Side-chain changes in a minibinder against a bacterial Cys-tRNA deacylase

The binder covers a largely helical surface of the bacterial Cys-tRNA(Pro)/Cys-tRNA(Cys) deacylase, where two leucines and a tyrosine lie among acidic side chains. Binding has not been measured, and every structure and outcome here is a computational prediction.

Target sequence: MSRSGDKKTNAQREAEASGHPVKALTYDPRAALGGTEVAALLGEDPDAVFKTLVTQGRTGGHLVFIVPVSGELDLKRAAQAAGEKAVAMIHQRELLPLTGYVHGGCSPLGMRRPFPTFIDETALLYDQVFFSGGRRGLQLRMSPEHLAQLADARFCDLLCRR

Starting binder sequence (67 residues): SEEIVEFYKSLVPGKKFKSPPDLFFALAETPEFQQLQKDNGVTNLQQFKANKELANAFLEAFEELKQ

Backbone model:
Amino acid sequence: MSRSGDKKTNAQREAEASGHPVKALTYDPRAALGGTEVAALLGEDPDAVFKTLVTQGRTGGHLVFIVPVSGELDLKRAAQAAGEKAVAMIHQRELLPLTGYVHGGCSPLGMRRPFPTFIDETALLYDQVFFSGGRRGLQLRMSPEHLAQLADARFCDLLCRR
Amino acid sequence: SEEIVEFYKSLVPGKKFKSPPDLFFALAETPEFQQLQKDNGVTNLQQFKANKELANAFLEAFEELKQ
Repeated sequence: MSRSGDKKTNAQREAEASGHPVKALTYDPRAALGGTEVAALLGEDPDAVFKTLVTQGRTGGHLVFIVPVSGELDLKRAAQAAGEKAVAMIHQRELLPLTGYVHGGCSPLGMRRPFPTFIDETALLYDQVFFSGGRRGLQLRMSPEHLAQLADARFCDLLCRR
Repeated sequence: SEEIVEFYKSLVPGKKFKSPPDLFFALAETPEFQQLQKDNGVTNLQQFKANKELANAFLEAFEELKQ
């Protein structure tokens, strides 16, 4: 009778309960291997589609960075933003126990517990941005300001120079 | 305003852009845009977006210059 596909994620529930405008979009997760492929599949500007990256600072704390799928996180800028001497990406196997999300489905919303969160400031050049809804095949669309409010995030310059 | 839109367009003659960040970064390389930001007290993208005159003109310029 009931199906796992009928159940909303923590991210979708939090976004919808906020009262902020949000749109859910679905896609076949087998049709896209990475973030830029997802953007192409959905006809989205890849600079407006954001990936959620989990890192660990030198002090041992975990930090979340939200950057365009078309770009690369600058680890020095990330460390500066977080007040850490250095940050490094966590190993993929650490993601699920830390966040409750799997690779390719990590949302900045609805994680198992809060982490300091930072969004690349280029998000502010859009009225709406896209990010994972907390499982593969699910995207959410919100204004960058509402996303930042929900994620308790700060905007900063996080990208490697072009 | 129309004046600011034409100003932005004059800094990137003959160019088209795929996204708002592409246009913004191209403008940001020019000393004229840097001076405009300085004259308006803009030091980051949050302050840029909060200045409705500059930000609205930017989005309009993008609509005219998009690929």

On the target, helical L124 and L125 and loop residue Y126 form a hydrophobic patch, bordered by D47, E121, T122, E145 and F155. The binder meets it with loop residue S19, helix 2 (P20, P21, D22, F24, F25), helix 4 (L45, Q46, K49) and helix 5 (F58). All changes are made in the binder. Each candidate is built from and compared with the working design, the best so far, which is initially the starting sequence.

(1) Upon L45→Y and F58→L, the complex is predicted to form far less readily. Originally L45 rests against target E121, L124 and L125, and F58 also touches L125. The candidate has no reliable docked position, so its contacts are unknown. A bulky, rigid tyrosine may not fit the leucine's space, but the two changes cannot be separated.

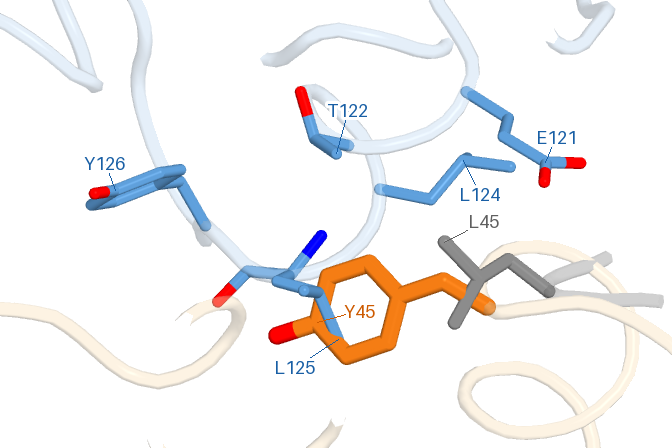
L45→Y laid onto the earlier design's pose near target E121, L124 and L125, with the old side chain gray, the new one orange and target residues blue. In every panel, a dashed line is a polar contact in that particular model; some don't hold up in repeat predictions, and the text doesn't count them.

(2) The K49→E, F58→Y variant shows greatly reduced predicted binding. K49, on helix 4, forms a salt bridge with target E145 and hydrogen bonds to the backbone of L124 and Y126. Glutamate cannot donate those bonds and would repel E145, while tyrosine adds a hydroxyl to the ring that meets L125. Either could explain why the candidate cannot be placed with confidence.

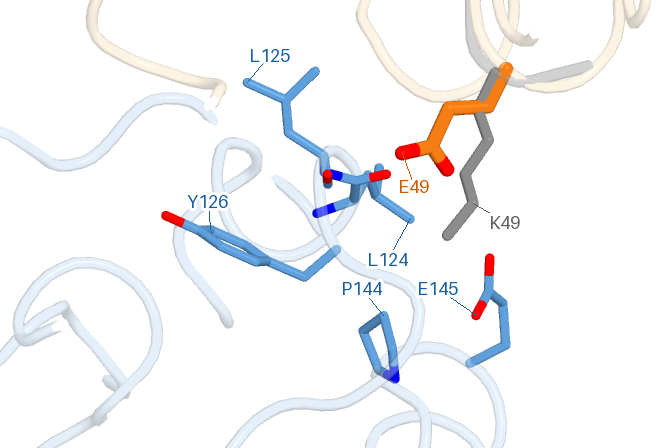
K49→E laid onto the earlier design's pose, with target L124, Y126 and E145.

(3) The P21→K, F25→E variant is predicted to be a much worse binder than the working design. P21 touches target D47, T122, L125 and Y126; lysine keeps only the first two and brings a positive charge near target R162. E25 forms a salt bridge with R162 but gives up the phenylalanine's packing against it and T122. The new ion pair apparently cannot repay the lost nonpolar contact.

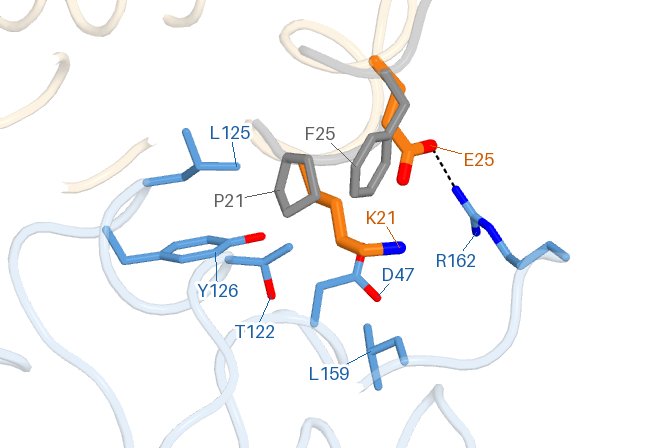
P21→K and F25→E with target D47, T122, L125, Y126 and R162.

(4) For P20→F, the predicted verdict is detrimental. P20, at the start of helix 2, lies against target Y126. Phenylalanine keeps that contact and reaches L125 too, but binder F58 loses its own contact with L125. The ring may simply displace an existing partner of that leucine.

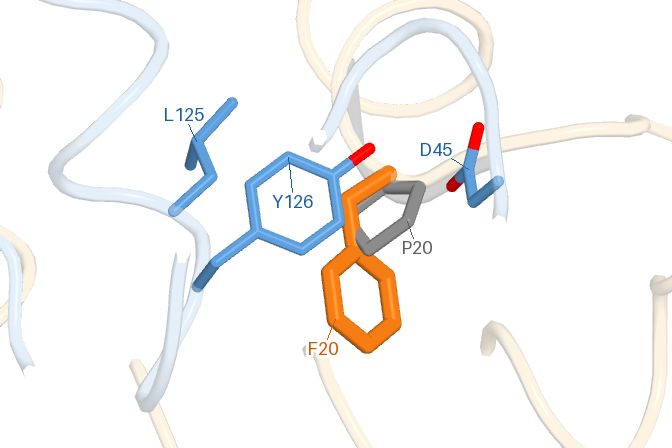
P20→F with target D45, L125 and Y126.

(5) Predicted binding after P20→V is much worse than that of the working design. Like phenylalanine, valine touches both target L125 and Y126, and binder F58 again parts from L125. The contacts do not explain the larger penalty, although a β-branched residue may be a poor substitute for proline where a helix begins.

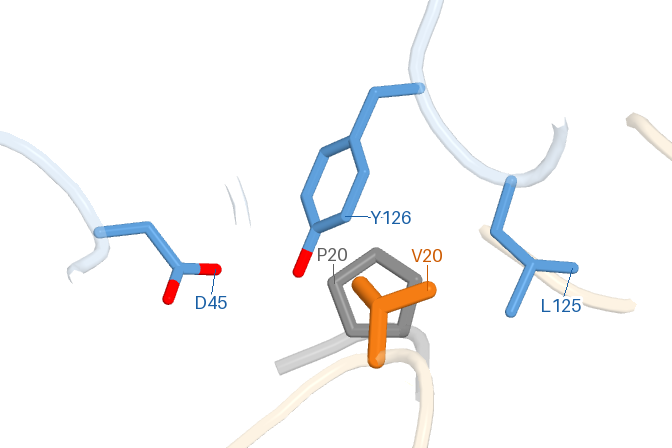
P20→V with target D45, L125 and Y126.

(6) Upon P20→A, the modelled complex forms less readily. Alanine still touches target Y126, so the contacts offer no clear reason. Since small, branched and aromatic replacements all fall short, proline probably contributes through its ring shape and its restraint of the backbone. P20 is retained.

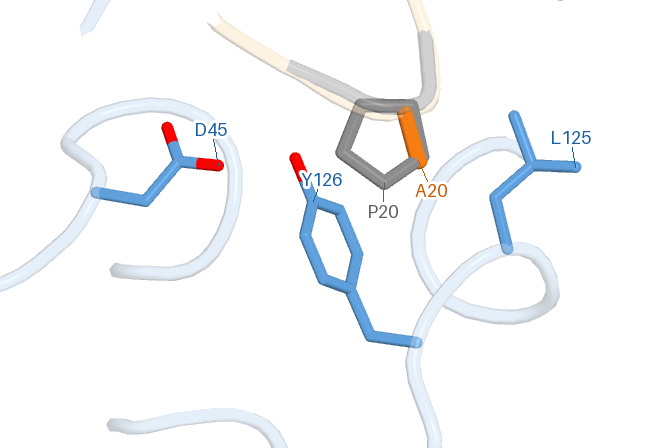
P20→A with target D45, L125 and Y126.

(7) The P21→L, L45→Y variant shows sharply reduced binding in the prediction. Both original residues contact target L125, one from helix 2 and one from helix 4, and with both enlarged no dependable arrangement of the complex emerges. Tyrosine 45 is shared with candidate 1, so leucine at 21 cannot be judged separately.

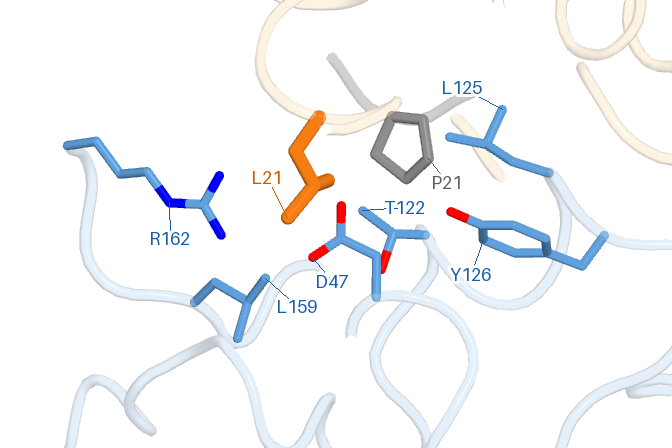
P21→L with target D47, T122, L125 and Y126.

(8) The L45→Y, F58→I variant is expected to be a far poorer binder than the working design. Its placement is uncertain, leaving no evidence that the original contacts with target E121, L124 and L125 survive. Tyrosine 45 has now given this result with three different partners, which casts suspicion on its bulk without isolating it.

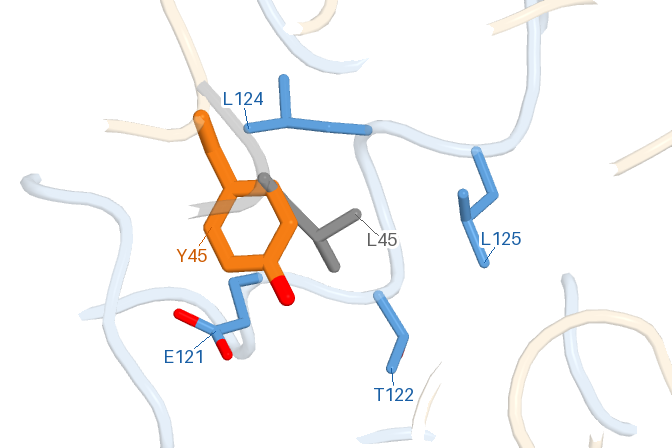
L45→Y with target E121, T122, L124 and L125.

(9) For S19→T with F25→H, the computed verdict is detrimental. In the binder's loop, threonine preserves the serine's hydrogen bond to target D47 and adds contact with target D45. The more polar histidine only grazes T122, whereas phenylalanine lies against T122 and R162. That loss is a possible cause, though neither change is tested alone.

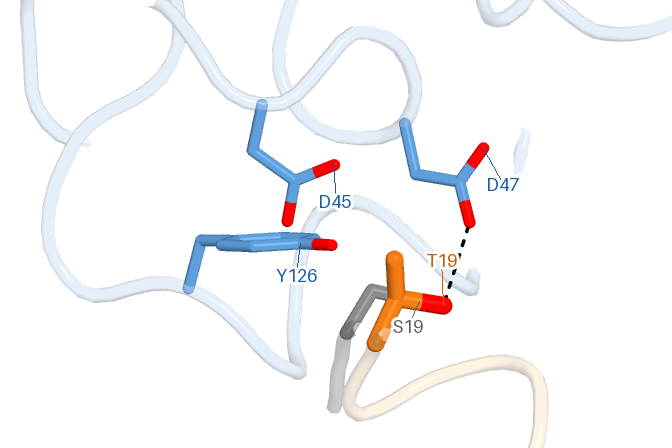
S19→T with target D45, D47 and Y126.

(10) Predicted binding after S19→K and P20→E falls far below that of the working design. The pair removes the hydroxyl that bonds to target D47 and the proline that lies against Y126, and the model finds no convincing docking. Lysine might seem suited to an acidic rim, but here it comes with a negative neighbour and the loss of P20, which is costly by itself.

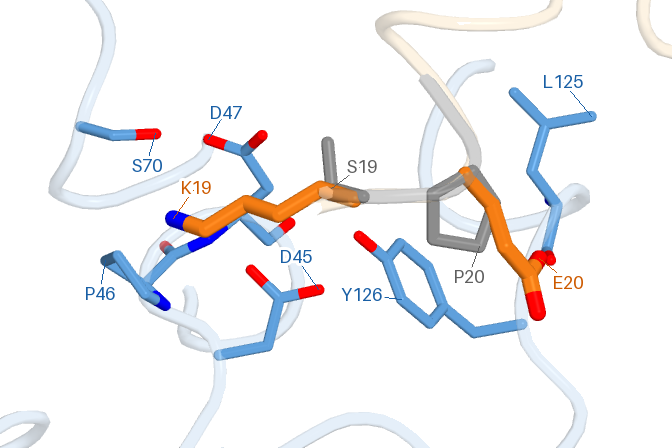
S19→K and P20→E laid onto the earlier design's pose, with target D45, D47, L125 and Y126.

(11) Upon Q46→D, the complex is predicted to form less readily. From helix 4, glutamine reaches both target L124 and F155, whereas aspartate touches only L124. A short, charged side chain seems ill suited to spanning these nonpolar residues. The starting sequence remains the working design.

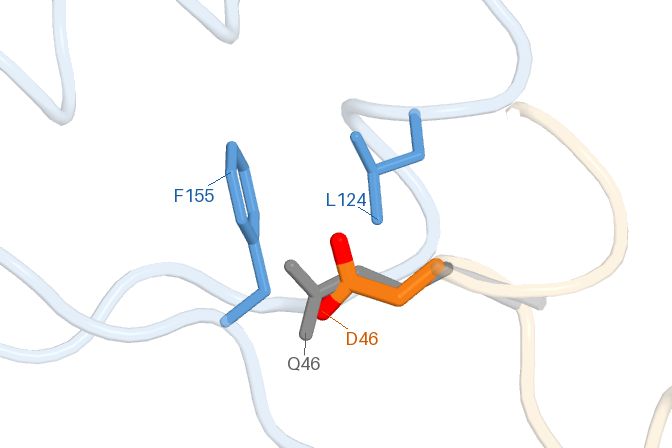
Q46→D with target L124 and F155.

(12) The F25→L, L45→M variant shows improved predicted binding. Methionine keeps the leucine's contacts with target E121, L124 and L125, while L25 has no lasting contact with the target. Elsewhere, binder F48 comes to rest on L125, and binder D22 no longer sits close to the like charge of target D47. A flexible methionine and a smaller residue at 25 may together let the helices settle better. Both changes enter the working design.

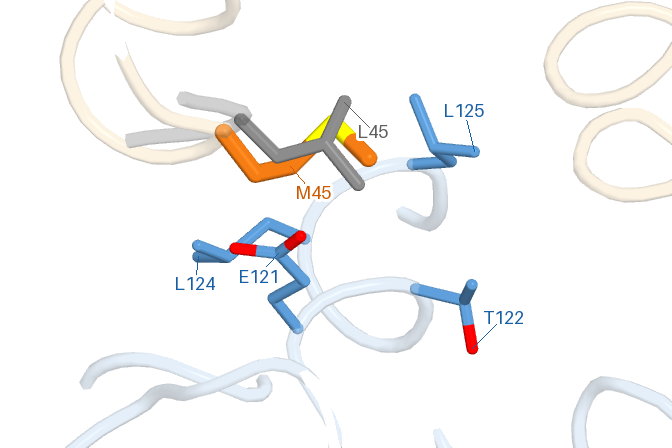
L45→M with target E121, T122, L124 and L125.

(13) The P20→R, A55→Y variant is predicted to be about as good a binder as the working design. Arginine trades the proline's contact with target Y126 for packing on L125 and a hydrogen bond to its backbone. On helix 5, tyrosine bonds to the backbone of target L124 and L125, where alanine makes no steady contact. These gains may only offset the loss of proline, and the pair is not adopted.

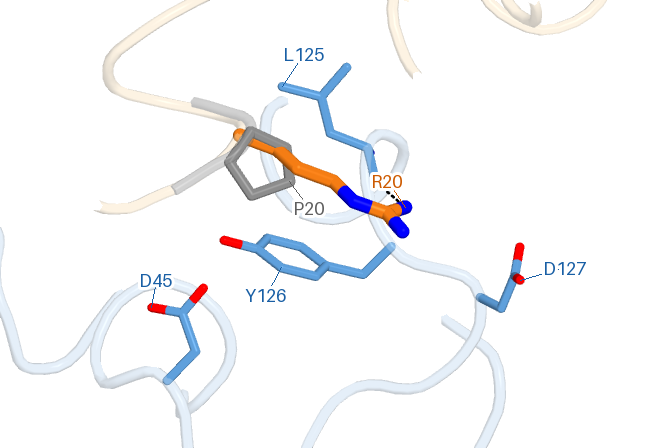
P20→R with target L125, Y126 and D127.

(14) For P20→R with M45→L, the predicted verdict is strongly detrimental. R20 again bonds to the backbone of target L125, and leucine touches the same three residues as methionine. However, binder F48 leaves L125, and a salt bridge that binder K18 makes with target D47 in the working design disappears. The cost may therefore lie in how the binder sits as a whole.

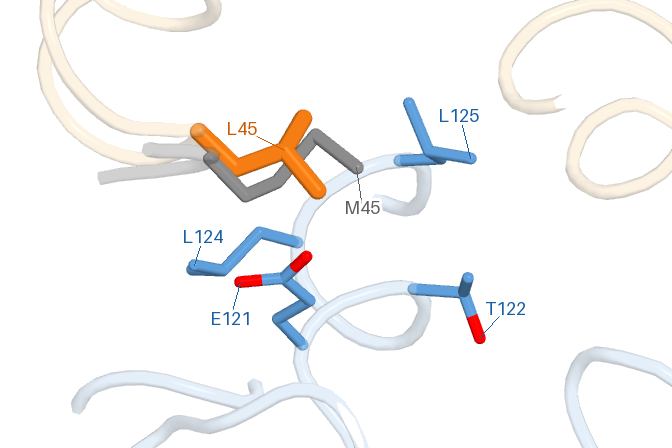
M45→L with target E121, T122, L124 and L125.

(15) Computed binding after D22→R is better than that of the working design. The aspartate on helix 2 has no stable partner, whereas the long, positive arginine forms a salt bridge with target D47. Binder K18 gives up its own bridge to D47 but also escapes the like charge of target R162, and binder P21 stops touching D47. Position 22 appears to be the better place from which to pair with this aspartate, and R22 is carried forward.

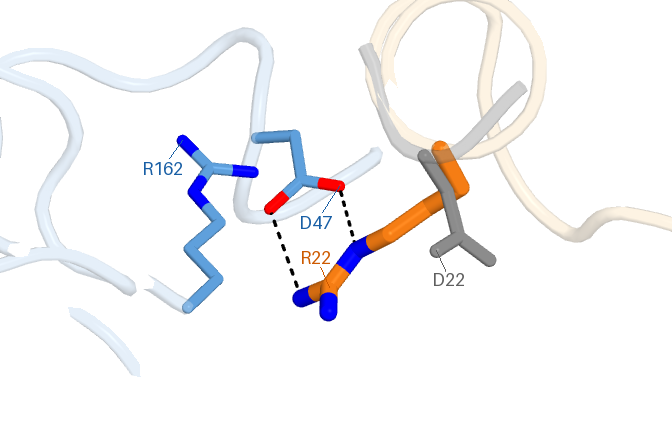
D22→R with target D47 and R162.

(16) Upon R22→E and M45→L, the modelled complex forms much less readily. Glutamate loses the salt bridge to target D47 and finds no other partner. In the current working design, M45 packs against target E121, L124 and L125 and makes a backbone hydrogen bond to E121; leucine loses that bond and the L124 contact. Added packing of binder K49 on target E145 evidently does not compensate.

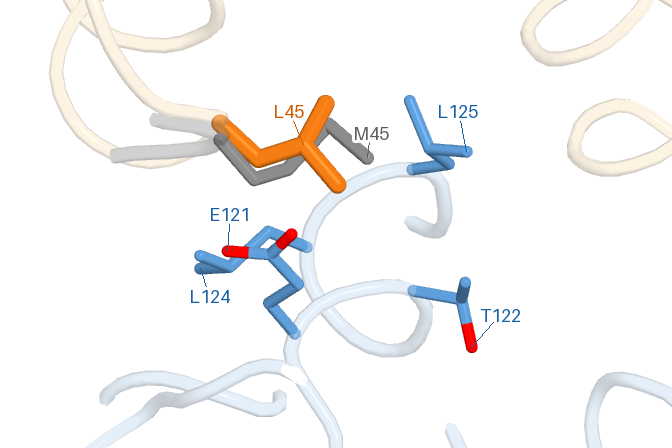
M45→L with target E121, T122, L124 and L125.

(17) The M45→L variant shows reduced predicted binding. Leucine touches target T122 in place of L124 and again lacks the hydrogen bond to E121. This single change isolates a preference for methionine, plausibly because an unbranched chain adapts better to the patch. The penalty is smaller than in candidate 16, suggesting that reversing the charge at 22 carries its own cost.

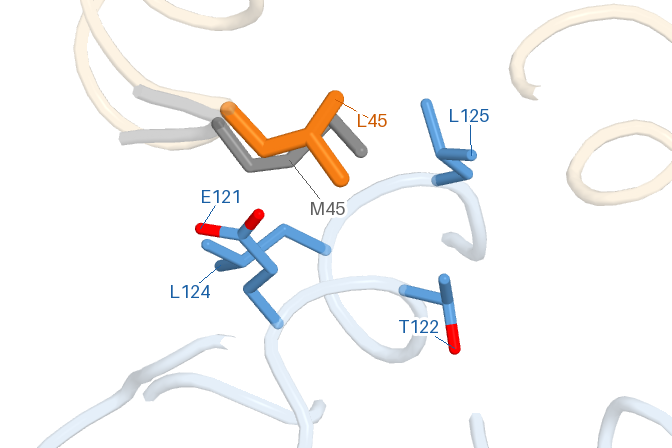
M45→L alone, with target E121, T122, L124 and L125.

(18) The Q46→M, A55→Y variant is predicted to be a better binder than the working design. Methionine spans target L124 and F155 as glutamine does, but offers them a nonpolar chain in place of an amide. Y55 extends beyond the alanine yet only brushes target L124, L125 and Y126, without the hydrogen bonds seen in candidate 13. Better hydrophobic matching at 46 is a reasonable inference, but neither change can take the credit alone. Both are kept.

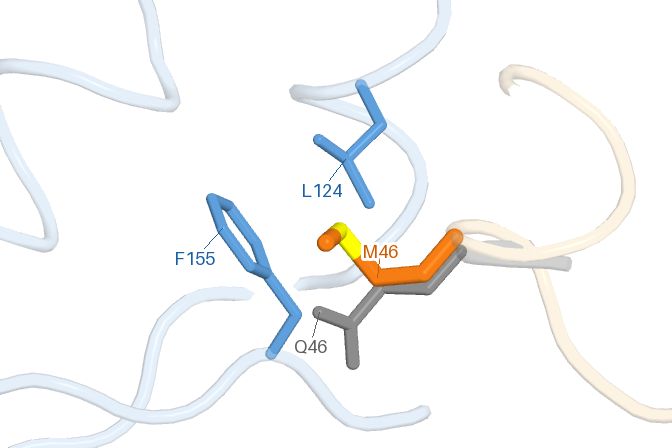
Q46→M with target L124 and F155.

(19) For P20→F with L25→I, the computed verdict is strongly detrimental. Phenylalanine again adds target L125 to the proline's Y126 contact. Isoleucine only skims target T122, L159 and R161, much as leucine now skims R161. Binder P21 regains target D47, but on helix 4, M46 leaves F155, F48 leaves L125 and K49 loses its bond to the Y126 backbone. Changes on helix 2 thus seem to unsettle the other side of the interface, and neither is kept.

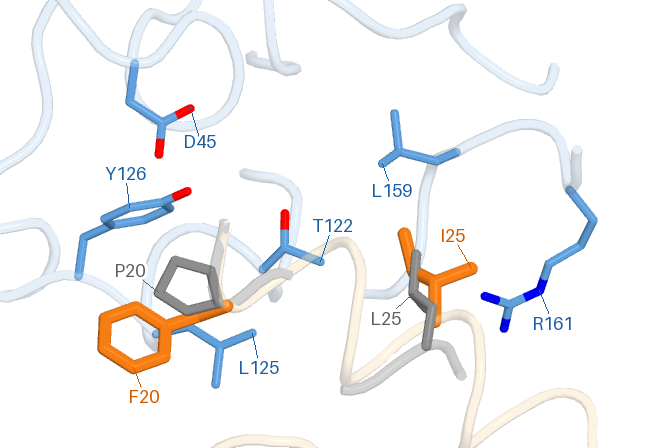
P20→F and L25→I with target T122, L125, Y126, L159 and R161.

The best design overall is candidate 18, which carries D22→R, F25→L, L45→M, Q46→M and A55→Y. It is predicted to bind far better than the starting design, and its interface is modelled with confidence.

Final binder sequence: SEEIVEFYKSLVPGKKFKSPPRLFLALAETPEFQQLQKDNGVTNMMQFKANKELYNAFLEAFEELKQ

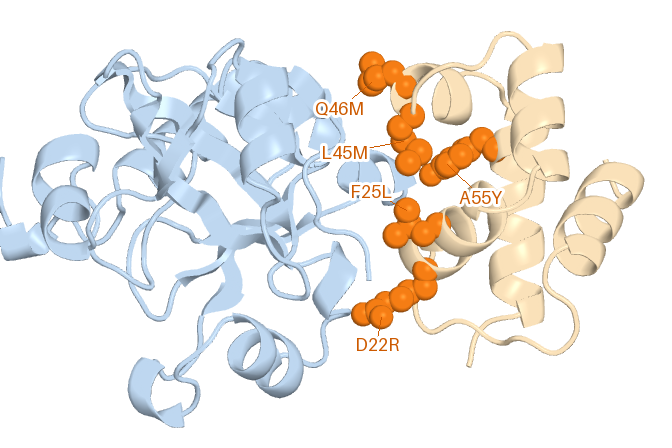
The whole final complex, with the target pale blue, the binder pale orange and the side chains that differ from the start as orange spheres.

The predictions favor a binder that surrounds target L125 with nonpolar side chains, here P21, F24, M45, F48 and F58. Methionine is preferred to leucine at binder position 45. Position 46 appears to need enough length to reach both target L124 and F155, as glutamine and methionine do. Proline at 20, against target Y126, does better than each single replacement tried. Positions 25 and 55 are peripheral in the final model, and their individual contributions remain unresolved.

Around the hydrophobic patch, the predictions favor hydrogen-bond donors and positive charge. Target D47 is met by the hydroxyl of binder S19 and by R22, while binder K49 pairs with target E145 and bonds to the backbone of L124 and Y126. They disfavor acidic residues at binder positions 22 and 46 and, on the evidence of paired changes only, glutamate at 49, tyrosine at 45 and replacement of P21. An added contact is best avoided when it costs the packing already in place around target L125.